Researcher: A lone cysteine sits among charged and polar helix residues at this site on MopA, a bacterial molybdenum-pterin-binding protein. The binder is a nanobody, numbered sequentially rather than by an antibody scheme.

The target is: MDIKFELRYKIWLDRNGKAFGDGPLELLKNIEKNGSLSKAAKEMNMSYSQAWNLLNTIEKRLGIKLVVSKAGGENGGGSEVTDEAKALMKKYEEFREKVDNSLCSIFNEIFN

The starting nanobody is: QVQLVESGGGLVQAGGSLRLSCAASGFSITYANKAWYRQAPGKEREWVAAIRGFSGTTKYADSVKGRFTISRDNAKNTVYLQMNSLKPEDTAVYYCYVNRNQDYWGQGTQVTVSA

Modeller: The structures are computer models, and every effect on binding is predicted from them, not measured. Each variant is made from the incumbent, the best design so far, and only an improvement replaces it.

Researcher: In the binder's CDR2, Lys59 only grazes target Asn108 and Asn112. My colleague thinks p.Lys59Val weakens binding. Does it?

Modeller: No, predicted binding is comparable, so lysine stays. Valine makes no lasting contact, and there was probably little to lose.

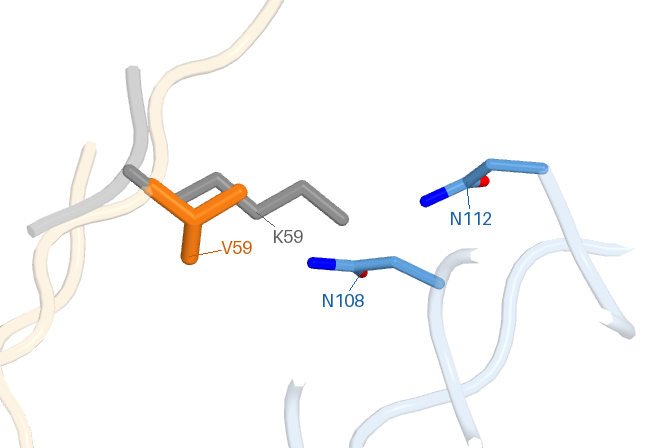
The p.Lys59Val change, with the old side chain gray, the new one orange, and target Asn108 and Asn112 blue. In every panel, a dashed line is a polar contact in that particular model; the text follows the consensus of the predictions, so the two can differ.

Researcher: Arg52 in CDR2 forms a salt bridge with target Asp100, rests against it and Cys104, and hydrogen-bonds to the Leu7 backbone. How does p.Arg52Lys alter the interaction?

Modeller: The predicted interaction is greatly diminished, with no reliable placement of the binder. Lysine keeps the charge, so arginine's reach and branched hydrogen-bonding tip probably matter.

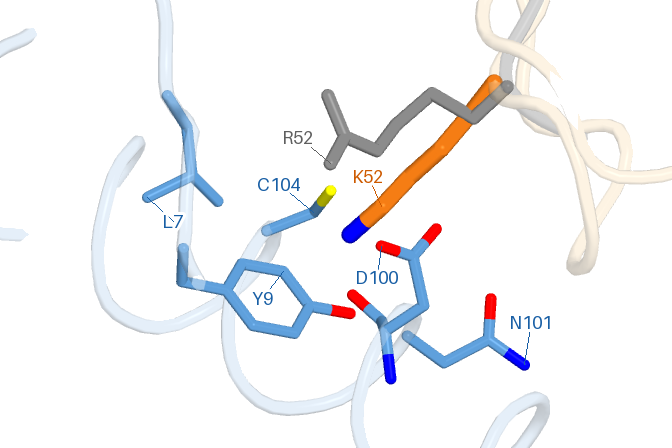
The p.Arg52Lys variant overlaid on the incumbent's pose, near target Leu7, Asp100 and Cys104.

Researcher: Binder Ser55 hydrogen-bonds to target Asp100. In CDR3, Asn99 brushes target Arg8, while Arg100 and Asp103 form salt bridges with target Glu26 and Arg8. True or false: combining p.Ser55Gly, p.Asn99Leu, p.Arg100Pro and p.Asp103Asn changes little.

Modeller: False; predicted binding deteriorates. Binder Phe54 gains contact with target Asp100, but the hydrogen bond and both salt bridges disappear. Those losses plausibly explain it, though no single change can be blamed.

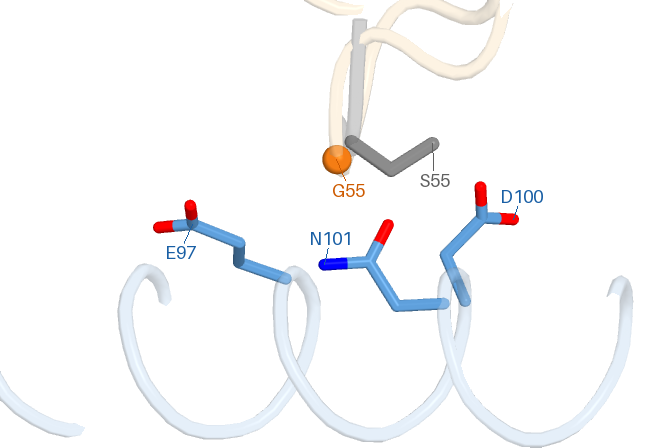
The p.Ser55Gly change beside target Glu97, Asp100 and Asn101.

Researcher: Those binder positions facing target Asp100, Arg8 and Glu26 can take other residues. Are p.Arg52Tyr, p.Ser55Gly, p.Asn99Gln and p.Arg100Lys together likely to reinforce the interaction?

Modeller: No, it is predicted to be severely undermined, and no dependable pose emerges. Removing both partners of target Asp100 is a possible cause, but the changes are not separated.

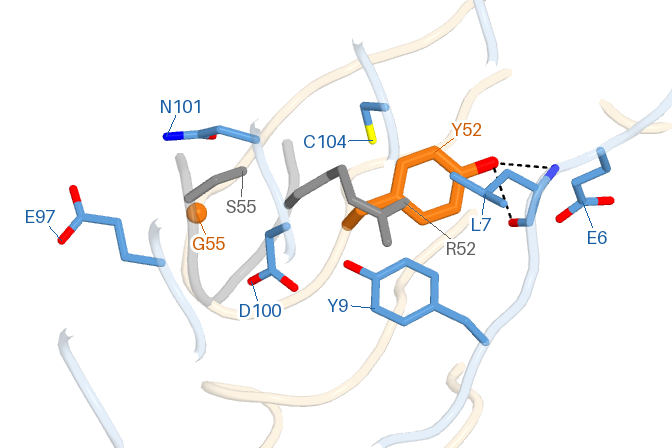
The p.Arg52Tyr and p.Ser55Gly changes near target Leu7, Asp100 and Cys104.

Researcher: Tyr31 in CDR1 lies against target Leu25 and Lys29 and hydrogen-bonds to Glu93. Does p.Tyr31Phe bind more poorly, as my colleague thinks?

Modeller: Yes, the prediction agrees. Phenylalanine keeps the packing but lacks the hydroxyl that bonds to Glu93, which seems to be useful in this setting.

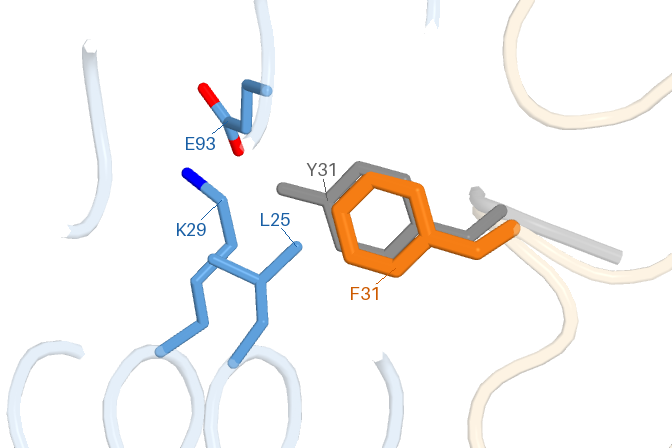
The p.Tyr31Phe change with target Leu25, Lys29 and Glu93.

Researcher: Phe54 in CDR2 nestles against target Asp22, Leu25 and Arg96. State what p.Phe54Glu does to the interaction.

Modeller: It is sharply diminished in the prediction, and the binder's position becomes uncertain. Glutamate probably sacrifices the ring's packing while bringing negative charge toward an already acidic surface.

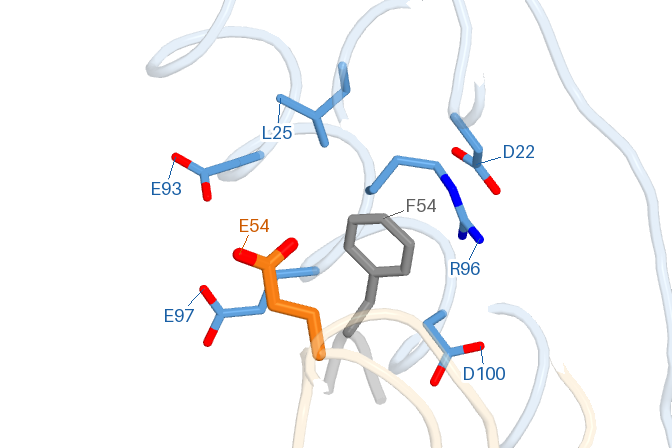
The p.Phe54Glu variant overlaid on the incumbent's pose, near target Asp22, Leu25 and Arg96.

Researcher: Thr57 in CDR2 hydrogen-bonds to target Asn101. True or false: p.Thr57Arg makes very little difference.

Modeller: False; predicted binding improves, and this becomes the incumbent. Arginine bonds to the side chain and backbone of target Asn101 and to Ser105, and lies against Asn101 and Cys104. Its length apparently lets it engage another turn of the helix.

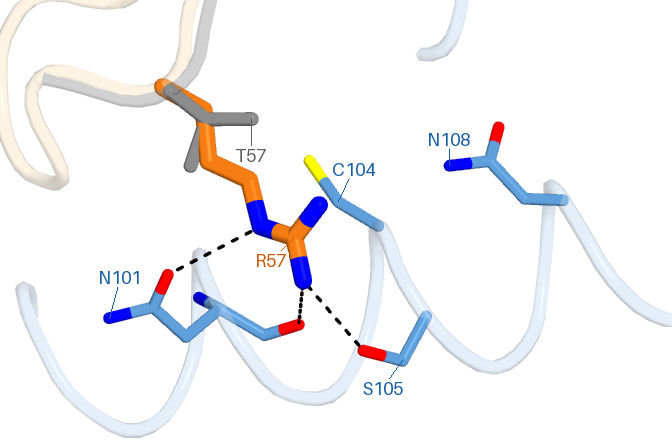
The p.Thr57Arg change alongside target Asn101, Cys104 and Ser105.

Researcher: Binder Asn99 scarcely reaches target Arg8. Is p.Asn99Asp likely to strengthen the interaction?

Modeller: No, it is predicted to stay much as it is, so the change is not kept. Aspartate forms a salt bridge with Arg8, but binder Arg57 loses its bond to the target Asn101 backbone. That loss, or the cost of stripping water from the charges, may cancel the gain.

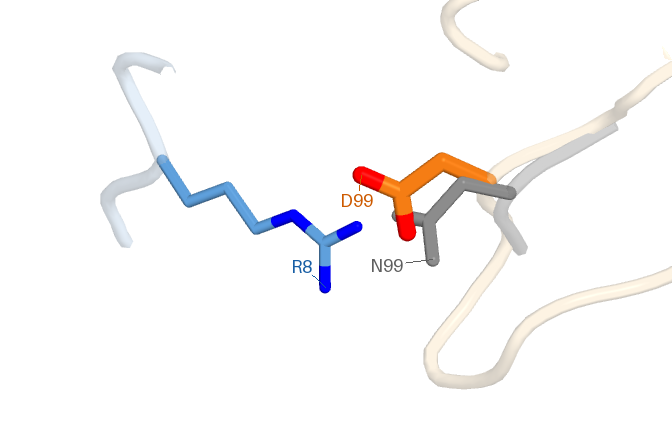
The p.Asn99Asp change beside target Arg8.

Researcher: Ser28 in CDR1 only skims target Glu26, Asn30 and Glu43. My colleague expects poorer binding from p.Ser28Leu. What is your opinion?

Modeller: It is predicted to bind more strongly, so Leu28 joins Arg57 in the incumbent. Leucine settles against target Lys29, Asn30 and Lys33, probably benefiting from the lysines' hydrocarbon stems. Binder Arg100 also gains packing with target Glu26, although Arg57 loses its bond to target Ser105.

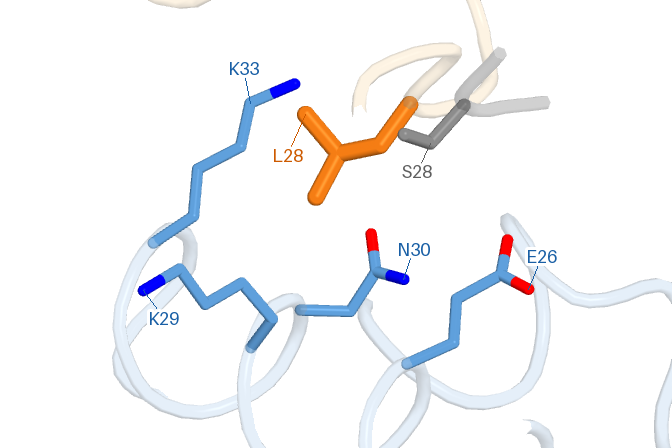
The p.Ser28Leu change with target Lys29, Asn30 and Lys33.

Researcher: Binder Tyr31 contacts target Leu25, Lys29 and Glu93, the CDR2 arginines engage target Asp100, Asn101 and Cys104, and binder Asn99 grazes target Arg8. How does combining p.Tyr31Gln, p.Arg52Gln, p.Arg57Asp and p.Asn99Asp alter binding?

Modeller: Predicted binding is greatly diminished, with no trustworthy pose. Removing two arginines and adding two aspartates likely suits this acidic site badly, though the individual effects are unknown.

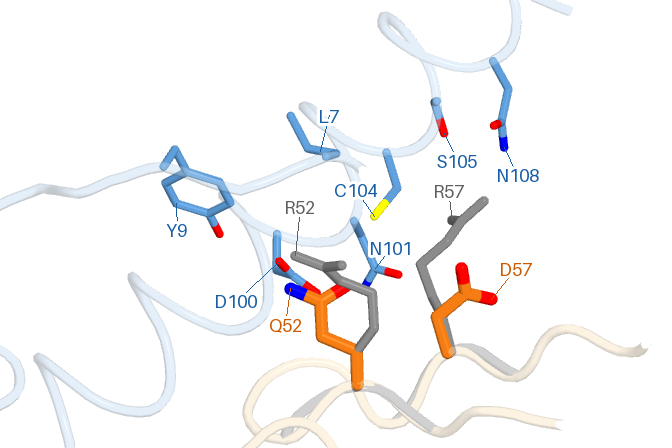
The p.Arg52Gln and p.Arg57Asp changes overlaid on the incumbent's pose, near target Asp100, Asn101 and Cys104.

Researcher: Binder Arg52 still pairs with target Asp100 and touches Cys104. True or false: p.Arg52Phe hardly affects binding.

Modeller: False; computed binding deteriorates steeply. The ring contacts target Leu7 and Asp100, and the binder backbone at Phe54 and Ser55 gains hydrogen bonds to Asp100. These apparently cannot replace the salt bridge.

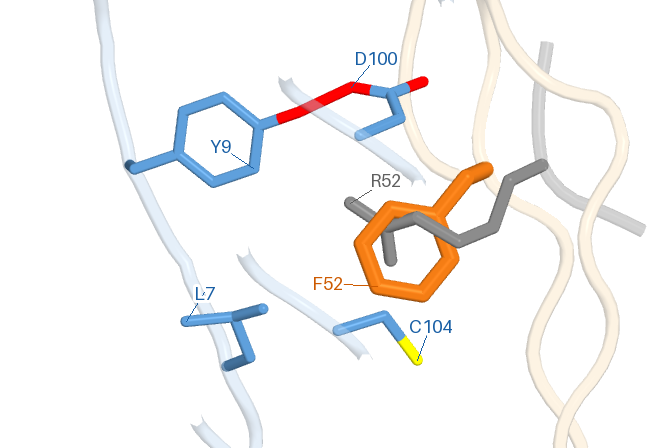
The p.Arg52Phe change among target Leu7, Tyr9, Asp100 and Cys104.

Researcher: Binder Ser55 sits against target Asp100 and hydrogen-bonds to it. Would p.Ser55Ala reinforce the interaction?

Modeller: No, the prediction has it badly undermined, without a reliable pose. The missing hydroxyl is the likely cause. Still, the first variant containing Gly55 also lacks it and keeps a pose, so the lost bond may not be the whole explanation.

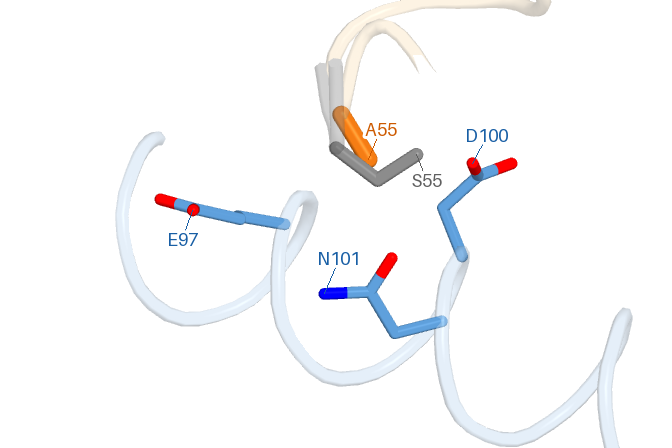
The p.Ser55Ala change near target Glu97, Asp100 and Asn101.

Researcher: Binder Phe27 brushes target Glu43, and binder Leu28, Ser55 and Arg57 sit around target Lys29, Asp100 and Asn101, respectively. Does combining p.Phe27Trp, p.Leu28Ala, p.Ser55Arg and p.Arg57His weaken binding, as my colleague believes?

Modeller: Yes, predicted binding is far poorer, and the docking is uncertain. Three useful side chains go at once, which could explain the drop without telling us anything about tryptophan.

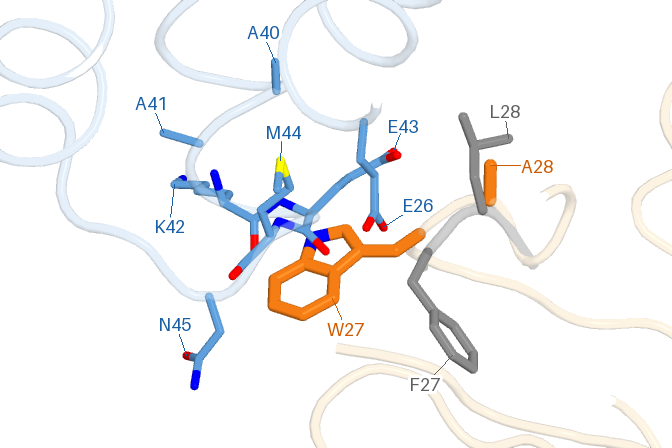
The p.Phe27Trp and p.Leu28Ala changes overlaid on the incumbent's pose, near target Glu26 and Glu43.

Researcher: With Leu28 and Arg57 in the binder, its Tyr31 touches target Leu25, Lys29 and Glu93, still bonding to the last. How does p.Tyr31Phe alter the interaction here?

Modeller: The modelled interaction is diminished. The ring now meets target Leu25 and Glu26, leaving Lys29 and Glu93. Binder Leu28 gains contacts with target Glu26, while binder Arg57 and Arg100 lose some packing. The rearrangement seemingly fails to make up for the hydroxyl.

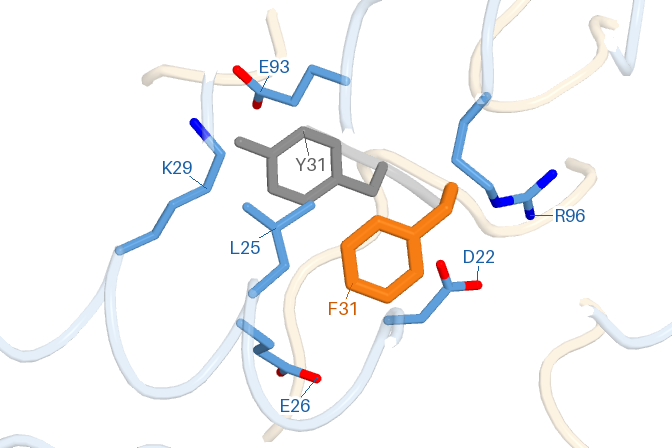
The p.Tyr31Phe change with target Leu25, Glu26, Lys29 and Glu93.

Researcher: Binder Tyr31 has its bond to target Glu93, binder Gly53 has no stable contact, and binder Phe27 and Asn99 just graze target Glu43 and Arg8. True or false: p.Phe27Leu, p.Tyr31Phe, p.Gly53Pro and p.Asn99Asp together change little.

Modeller: False; predicted binding improves, and all four enter the incumbent. Phe31 fits against target Asp22, Leu25, Glu26 and Lys29. Asp99 pairs with target Arg8, which also touches binder Asn33 and lies near the like charge of Arg52. Binder Arg57 regains target Ser105, while binder Leu28, Arg52 and Phe54 shed some packing.

Alone, p.Tyr31Phe is unfavorable and p.Asn99Asp neutral, so context or the other changes must contribute. Proline might stiffen CDR2, but contacts do not settle this: Pro53 hardly reaches target Asp100, and Leu27 has no steady partner.

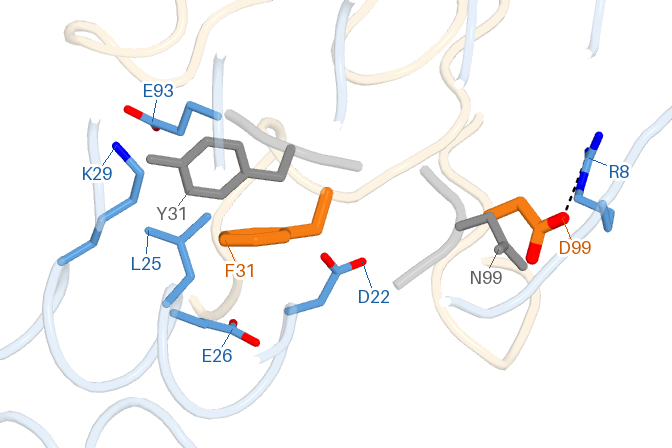
The p.Tyr31Phe and p.Asn99Asp changes with target Arg8, Asp22, Leu25, Glu26 and Lys29.

Researcher: Thr30 in CDR1 lightly touches target Lys29. Is p.Thr30Leu likely to reinforce binding?

Modeller: No, expected binding is about the same, and threonine stays. Leucine packs against Lys29 and binder Phe54 regains target Asp22, but binder Asn33 loses target Arg8. The trade may simply be even.

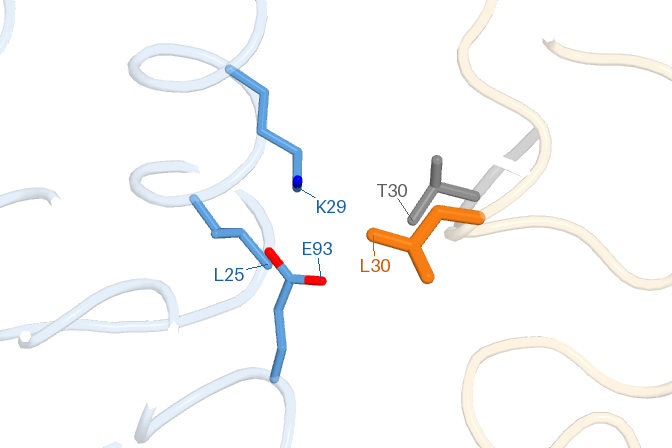
The p.Thr30Leu change near target Leu25, Lys29 and Glu93.

Researcher: Binder Arg52 now lies near target Arg8 while engaging Asp100, Cys104 and the Leu7 backbone. My colleague thinks p.Arg52Lys binds more poorly than this incumbent. Is that so?

Modeller: Yes, far more poorly in the prediction. Lysine still touches Cys104 and stays near the positive Arg8, but loses both the salt bridge and the backbone bond. Arginine's geometry again appears to matter beyond its charge.

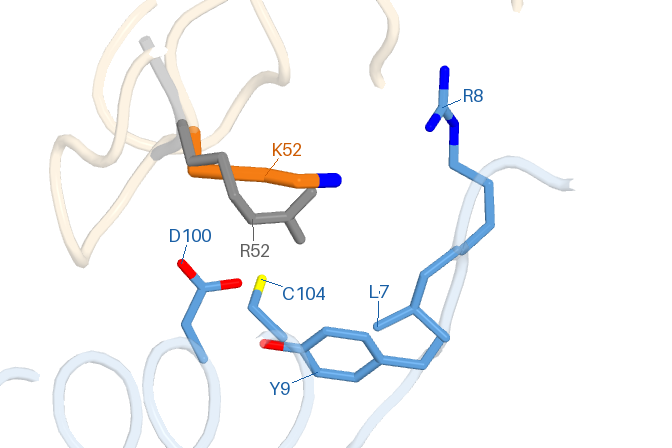
The p.Arg52Lys change among target Leu7, Arg8, Asp100 and Cys104.

Researcher: Which design is best overall?

Modeller: The one carrying p.Phe27Leu, p.Ser28Leu, p.Tyr31Phe, p.Gly53Pro, p.Thr57Arg and p.Asn99Asp. It is predicted to bind far better than the starting nanobody, with a confidently modelled interface.

Its sequence is: QVQLVESGGGLVQAGGSLRLSCAASGLLITFANKAWYRQAPGKEREWVAAIRPFSGRTKYADSVKGRFTISRDNAKNTVYLQMNSLKPEDTAVYYCYVDRNQDYWGQGTQVTVSA

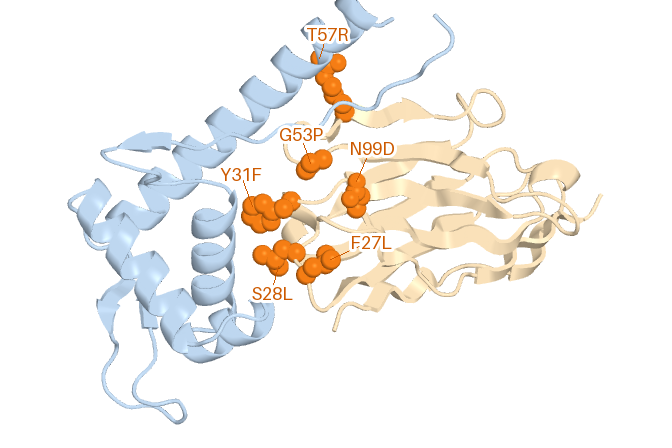
The final complex, with the target pale blue, the binder pale orange, and side chains that differ from the start as orange spheres.

Researcher: What does this target want from a binder?

Modeller: The predictions favor a CDR2 built around target Asp100, with arginine at binder position 52 for the salt bridge and serine at 55 for a hydrogen bond. They also favor phenylalanine at 54 against target Leu25 and Arg96, and a long hydrogen-bond donor, arginine, at 57 along target Asn101, Cys104 and Ser105.

In CDR1, they favor leucine at 28 against target Lys29 and an aromatic ring at 31 over target Leu25. Tyrosine does better there in direct comparisons; phenylalanine succeeds only alongside Leu27, Pro53 and Asp99.

Binder Arg100, Asp99 and Lys59 finish paired with target Glu26, Arg8 and Glu6, though earlier single changes at 99 and 59 make little difference. An added contact does not guarantee better predicted binding. The things to avoid are replacing Arg52, even with lysine, removing the Ser55 hydroxyl, and bringing acidic CDR2 side chains toward this acidic face.